The nanobody in this lesson covers a surface of strands and loops on a protease inhibitor I42 family protein from Bacteroidota. That surface mixes exposed hydrophobic side chains with charged residues and accessible backbone. Every structure and binding outcome here comes from computation, not measurement.

Target sequence: MRLLIYTLLLLSCLGFSCSNKPAGKSWDSGISPSQTRVIRLTCQPSVEVNTNDSLILRFAERPGRGYNWILATPDTSLTCLKSAGEFRLETVDLDDPEQPVEFRFQAVDEGEEILIFRYLRPWELTKPAFDSCRIAVTIR

Starting nanobody: QVQLQESGGGLVQPGGSLRLSCAASGSIFSLQFMGWYRQPPGKQREWVATILRSGNIFYADSVKGRFAISRDNAKNTVYLQMNDLKPEDTAVYYCNAFKGGKFSWGQGTQVTVSS

Residues are numbered sequentially along each chain, without an antibody numbering scheme. Mutations are always in the binder, and each variant is compared with the current lead, initially the starting nanobody.

Where does R53K, in CDR2, belong: stronger binder, weaker binder, or no change?

Prediction: a much weaker binder. R53 packs against target E86 and forms a salt bridge with it, whereas the lysine variant has no reliable modelled pose. Lysine keeps the charge, so arginine's reach and broad guanidinium group may be what matters.

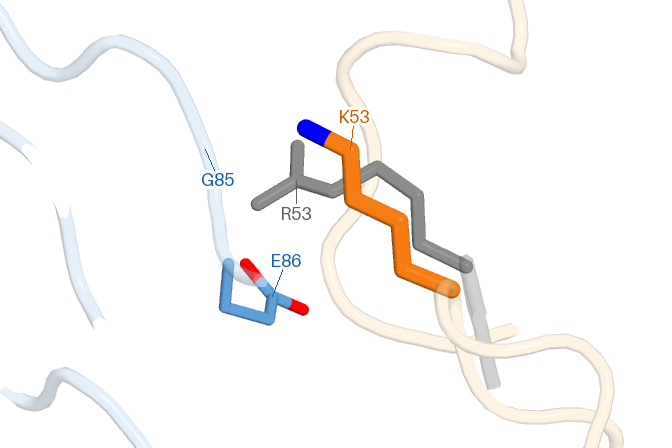
R53K overlaid on the earlier pose near target G85 and E86, with the old side chain gray, the new one orange and target residues blue. Only one of the repeated predictions is pictured each time, with dashes for its possible hydrogen bonds; only those that persist from model to model count as bonds in the text.

If we introduce Q32N in CDR1, should we expect the binder to improve?

Prediction: no, expect a decline. Q32 rests on target L71 and hydrogen-bonds to its backbone. Asparagine, one carbon shorter, only grazes target P63 and N68 in a different pose, suggesting that the amide needs glutamine's length.

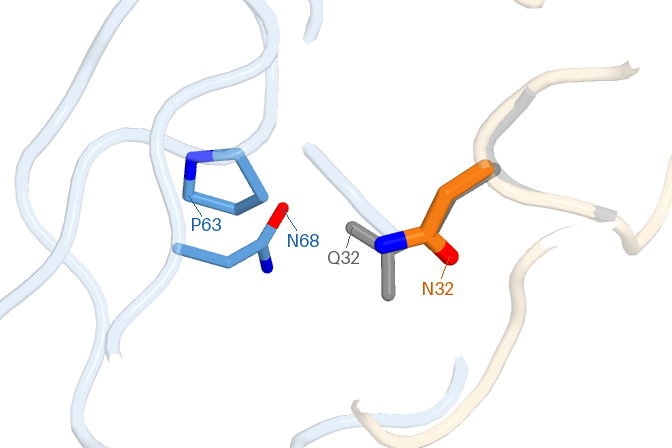
Q32N near target P63 and N68, with the old binder overlaid on the new pose.

Suppose CDR3 carries G100D. What happens to binding?

Prediction: it probably weakens sharply. G100 makes a backbone-to-backbone hydrogen bond with target D75. Aspartate finds no stable partner, the pose shifts, and binder Q32 stops packing against target L71. Repulsion from target D75 is a plausible cause.

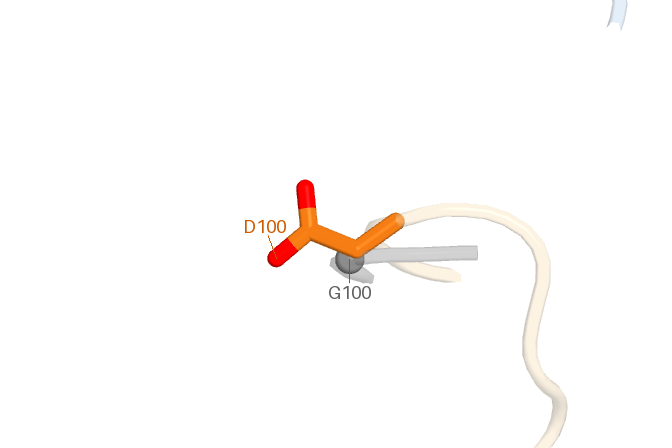
G100D, with the old binder overlaid on the new pose and no target residue close enough to draw.

How would you classify F33S, in CDR1: stronger, weaker, or unchanged?

Prediction: much weaker. F33 lies against target I70 and P122, and with serine the complex cannot be modelled with confidence. A small polar side chain probably covers this hydrophobic patch poorly.

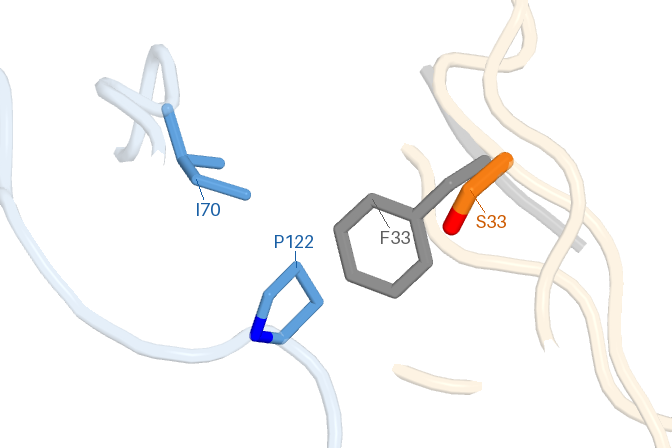
F33S overlaid on the earlier pose beside target I70 and P122.

Should we expect N56W, in CDR2, to improve the binder?

Prediction: no, binding should decline. N56 only brushes target R88. Tryptophan settles against target P63 and G64, and binder L52 gains packing with target N68. These added contacts do not explain the decline.

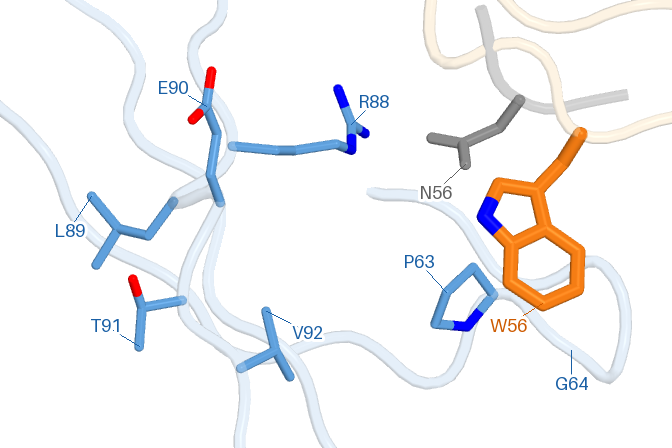
N56W among target P63, G64 and R88.

Suppose we introduce F33V. How does binding respond?

Prediction: it likely improves. Where phenylalanine touches target I70 and P122, valine touches P122 and L125. Elsewhere, binder Y37 gains a hydrogen bond to the backbone of target W123, binder S54 gains one to target R88, and binder L52 packs against target N68. Unlike serine, valine stays hydrophobic, and its compactness may let the surfaces seat more closely. This variant becomes the current lead.

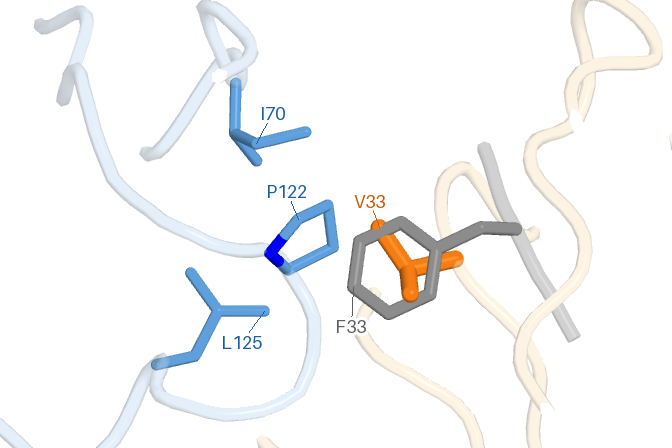
F33V beside target I70, P122 and L125.

Is T50F/K99R, spanning CDR2 and CDR3, a stronger binder, a weaker one, or no different?

Prediction: a far weaker one. In the current lead, T50 lightly touches target P122 and W123, while K99 packs and forms a salt bridge with target D75. The variant yields no dependable pose. The ring may crowd the interface, or arginine may fit poorly, but the pair cannot tell us which.

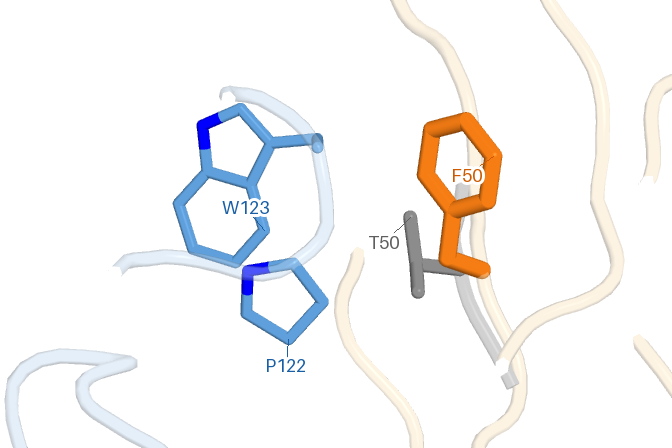
T50F overlaid on the earlier pose near target P122 and W123.

If we introduce F98Y/F103Q in CDR3, should the binder improve?

Prediction: yes, improvement is expected. Y98 keeps phenylalanine's packing against target I70 and L125 and adds a hydrogen bond to the backbone of target L71. Binder residue 103 retains target L125 but gives up T126, and binder V33 loses its contact with target L125. The new hydrogen bond is an attractive explanation, though neither mutation is tested alone. Both join the current lead.

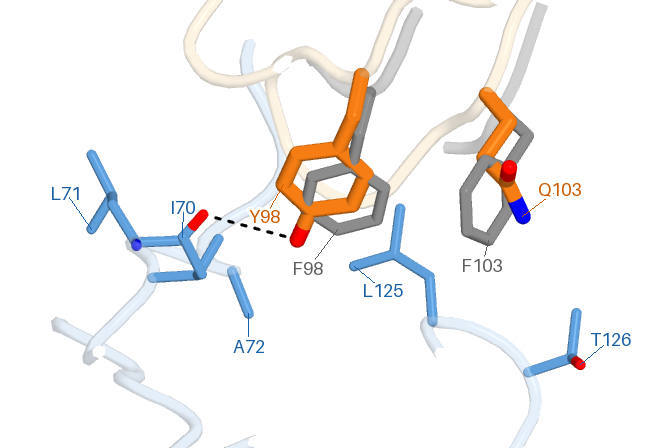
F98Y/F103Q near target I70, L71, L125 and T126.

Suppose CDR2 now takes F58Y. What becomes of binding?

Prediction: it likely strengthens. F58 packs against target G66 and W123. Tyrosine keeps both, extends its packing to target P63 and N68, and hydrogen-bonds to N68 and the backbone of P63. The hydroxyl appears to anchor a ring that already fits. F58Y is carried forward in the current lead.

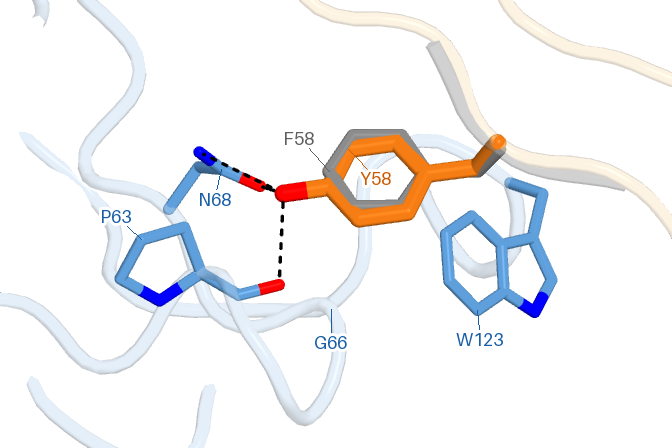
F58Y among target P63, G66, N68 and W123.

Which bin suits S54R/Y58T, both in CDR2: stronger, weaker, or no change?

Prediction: weaker. S54 packs and hydrogen-bonds with target R88. Arginine keeps the packing, forms salt bridges with target E61 and E86, hydrogen-bonds to the backbone of target W69, and packs against target E86 and V101. Threonine, however, keeps only target W123 of tyrosine's partners, and binder Y37 loses its hydrogen bond to that residue. Losing the ring may outweigh the new salt bridges, but the effects are not separated.

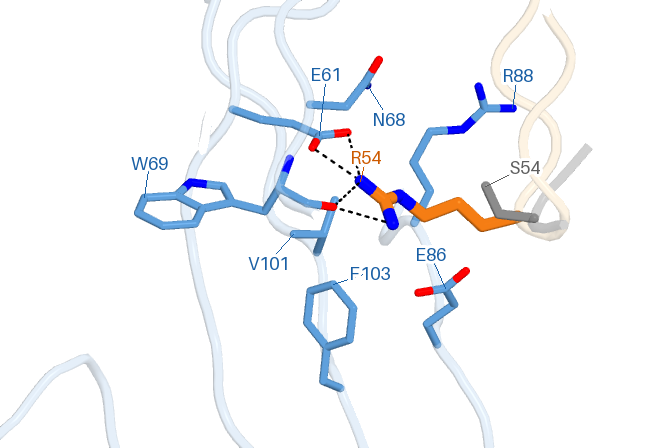
S54R near target E61, W69, E86, R88 and V101.

Would we expect a better binder from Y58E?

Prediction: no, expect a steep decline. Tyrosine's network with target P63, G66, N68 and W123 gives way to a model with no trustworthy pose. Glutamate can accept hydrogen bonds, but it lacks the ring and brings a charge that is probably costly to bury.

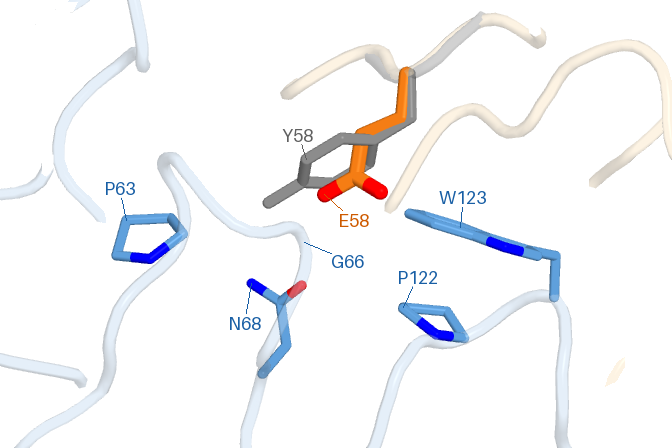
Y58E overlaid on the earlier pose near target P63, G66, N68 and W123.

Suppose we place G100E in CDR3. What does binding do?

Prediction: it probably weakens. In the current lead, G100 only skims target A72 through D75. Glutamate packs against target L71, while binder Q32 loses its packing with target I70. As with aspartate, a negative charge near target D75 may be unwelcome.

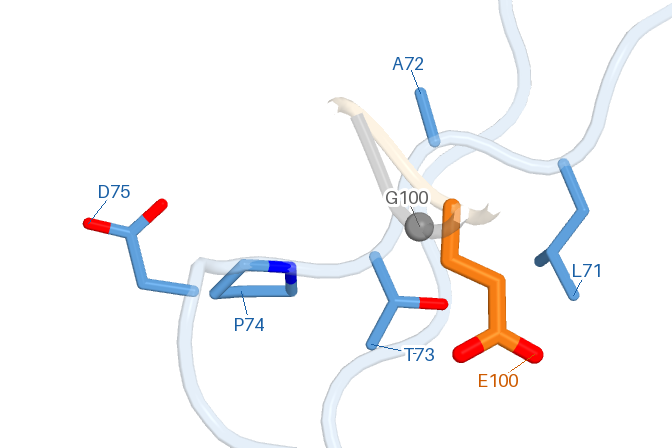
G100E beside target L71 through D75.

Does Y58L sort as stronger, weaker, or unchanged?

Prediction: much weaker. Leucine cannot reproduce tyrosine's hydrogen bonds to target P63 and N68, and no convincing pose emerges. Phenylalanine also lacks those bonds yet supports a pose, so the flat ring seems to matter beyond its hydrophobicity.

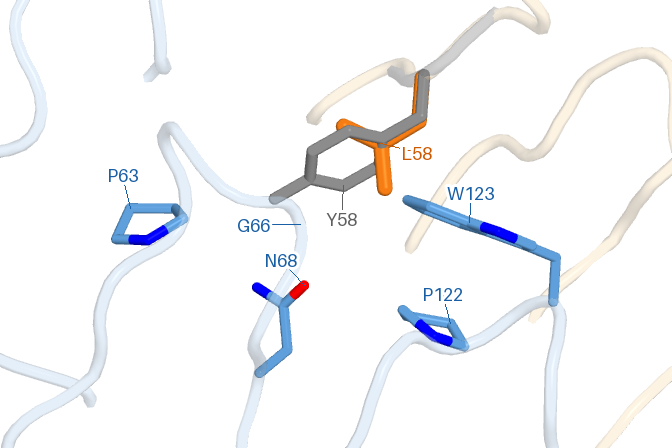
Y58L overlaid on the earlier pose near target P63, G66, N68 and W123.

If we introduce R53F in CDR2, is improvement likely?

Prediction: no, expect a decline. The salt bridge to target E86 disappears, and phenylalanine makes no lasting contact. Binder T50 gains packing with target P122, but binder K99 loses its salt bridge to target D75. A nonpolar ring seems a poor partner for this acidic spot.

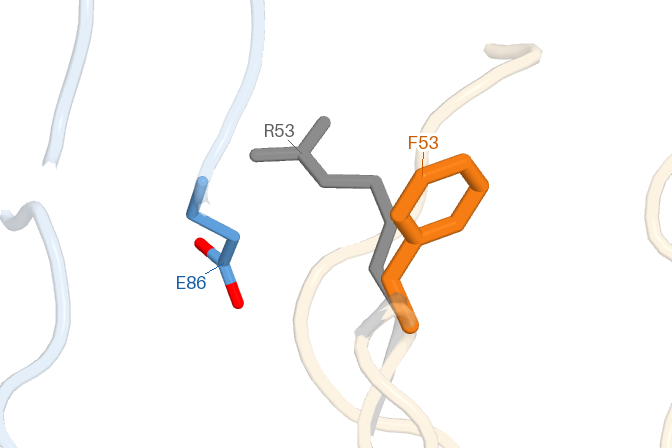
R53F near target E86.

Suppose the mutation is R53Y instead. What happens to binding?

Prediction: it probably weakens. Tyrosine only grazes target E86, where arginine forms a salt bridge. Binder T50 and Y58 gain packing with target P122, and binder S54 with target E86, apparently without making up the loss.

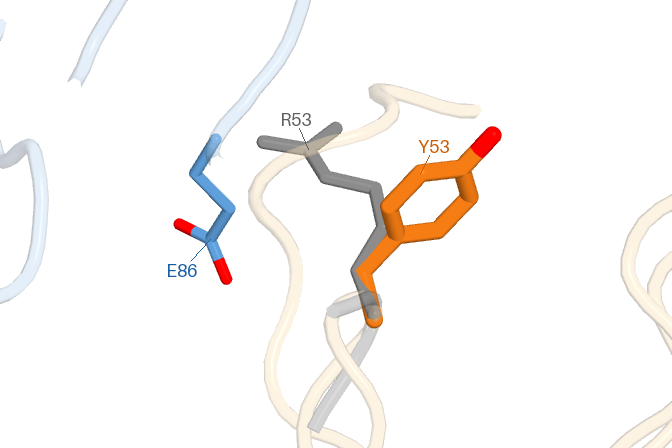
R53Y near target E86.

Where would you put R53N/G100Y, in CDR2 and CDR3: stronger, weaker, or no change?

Prediction: weaker. Asparagine trades the salt bridge for a faint contact with target E86. Y100 packs against target L71, P74, D75 and L78, where glycine makes only glancing contact. Binder T50 gains target P122, but binder Q32 and K99 lose packing with target I70 and D75, respectively. The decline fits the other mutations at 53, leaving tyrosine's own effect unknown.

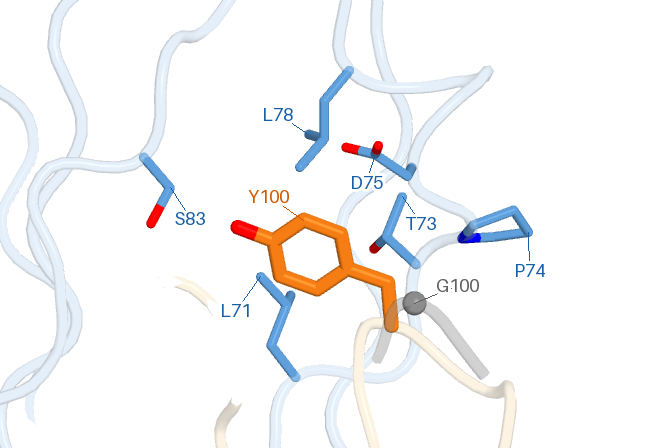
G100Y near target L71, P74, D75 and L78.

The best design overall carries F33V/F58Y/F98Y/F103Q. It has a confidently modelled interface and is predicted to bind far better than the starting nanobody.

Final sequence: QVQLQESGGGLVQPGGSLRLSCAASGSIFSLQVMGWYRQPPGKQREWVATILRSGNIYYADSVKGRFAISRDNAKNTVYLQMNDLKPEDTAVYYCNAYKGGKQSWGQGTQVTVSS

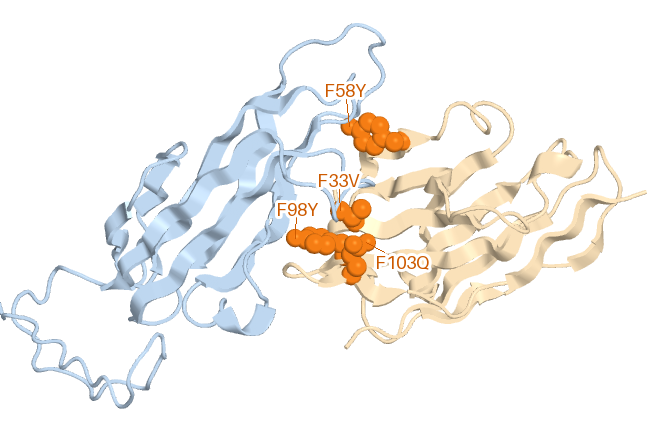
The final complex, with the target pale blue, the binder pale orange and side chains that differ from the start as orange spheres.

So what does this target want? The predictions favor hydrophobic cover over target I70, P122, W123 and L125, supplied by a compact valine at binder position 33 alongside W47, L52 and the ring at 98. They favor side chains that both pack and hydrogen-bond: tyrosine at 58 for target P63 and N68, and glutamine at 32 for the backbone of target L71. Y98 reaches that backbone too, though it is supported only together with Q103. Arginine is preferred at 53, facing target E86, while the retained K99 pairs with target D75.

The same predictions argue against a shorter amide at 32, serine at 33, tryptophan at 56, losing the ring at 58, acidic residues at 100, and replacing R53, even with lysine. Extra contacts alone do not reliably raise predicted binding, particularly when they displace existing ones.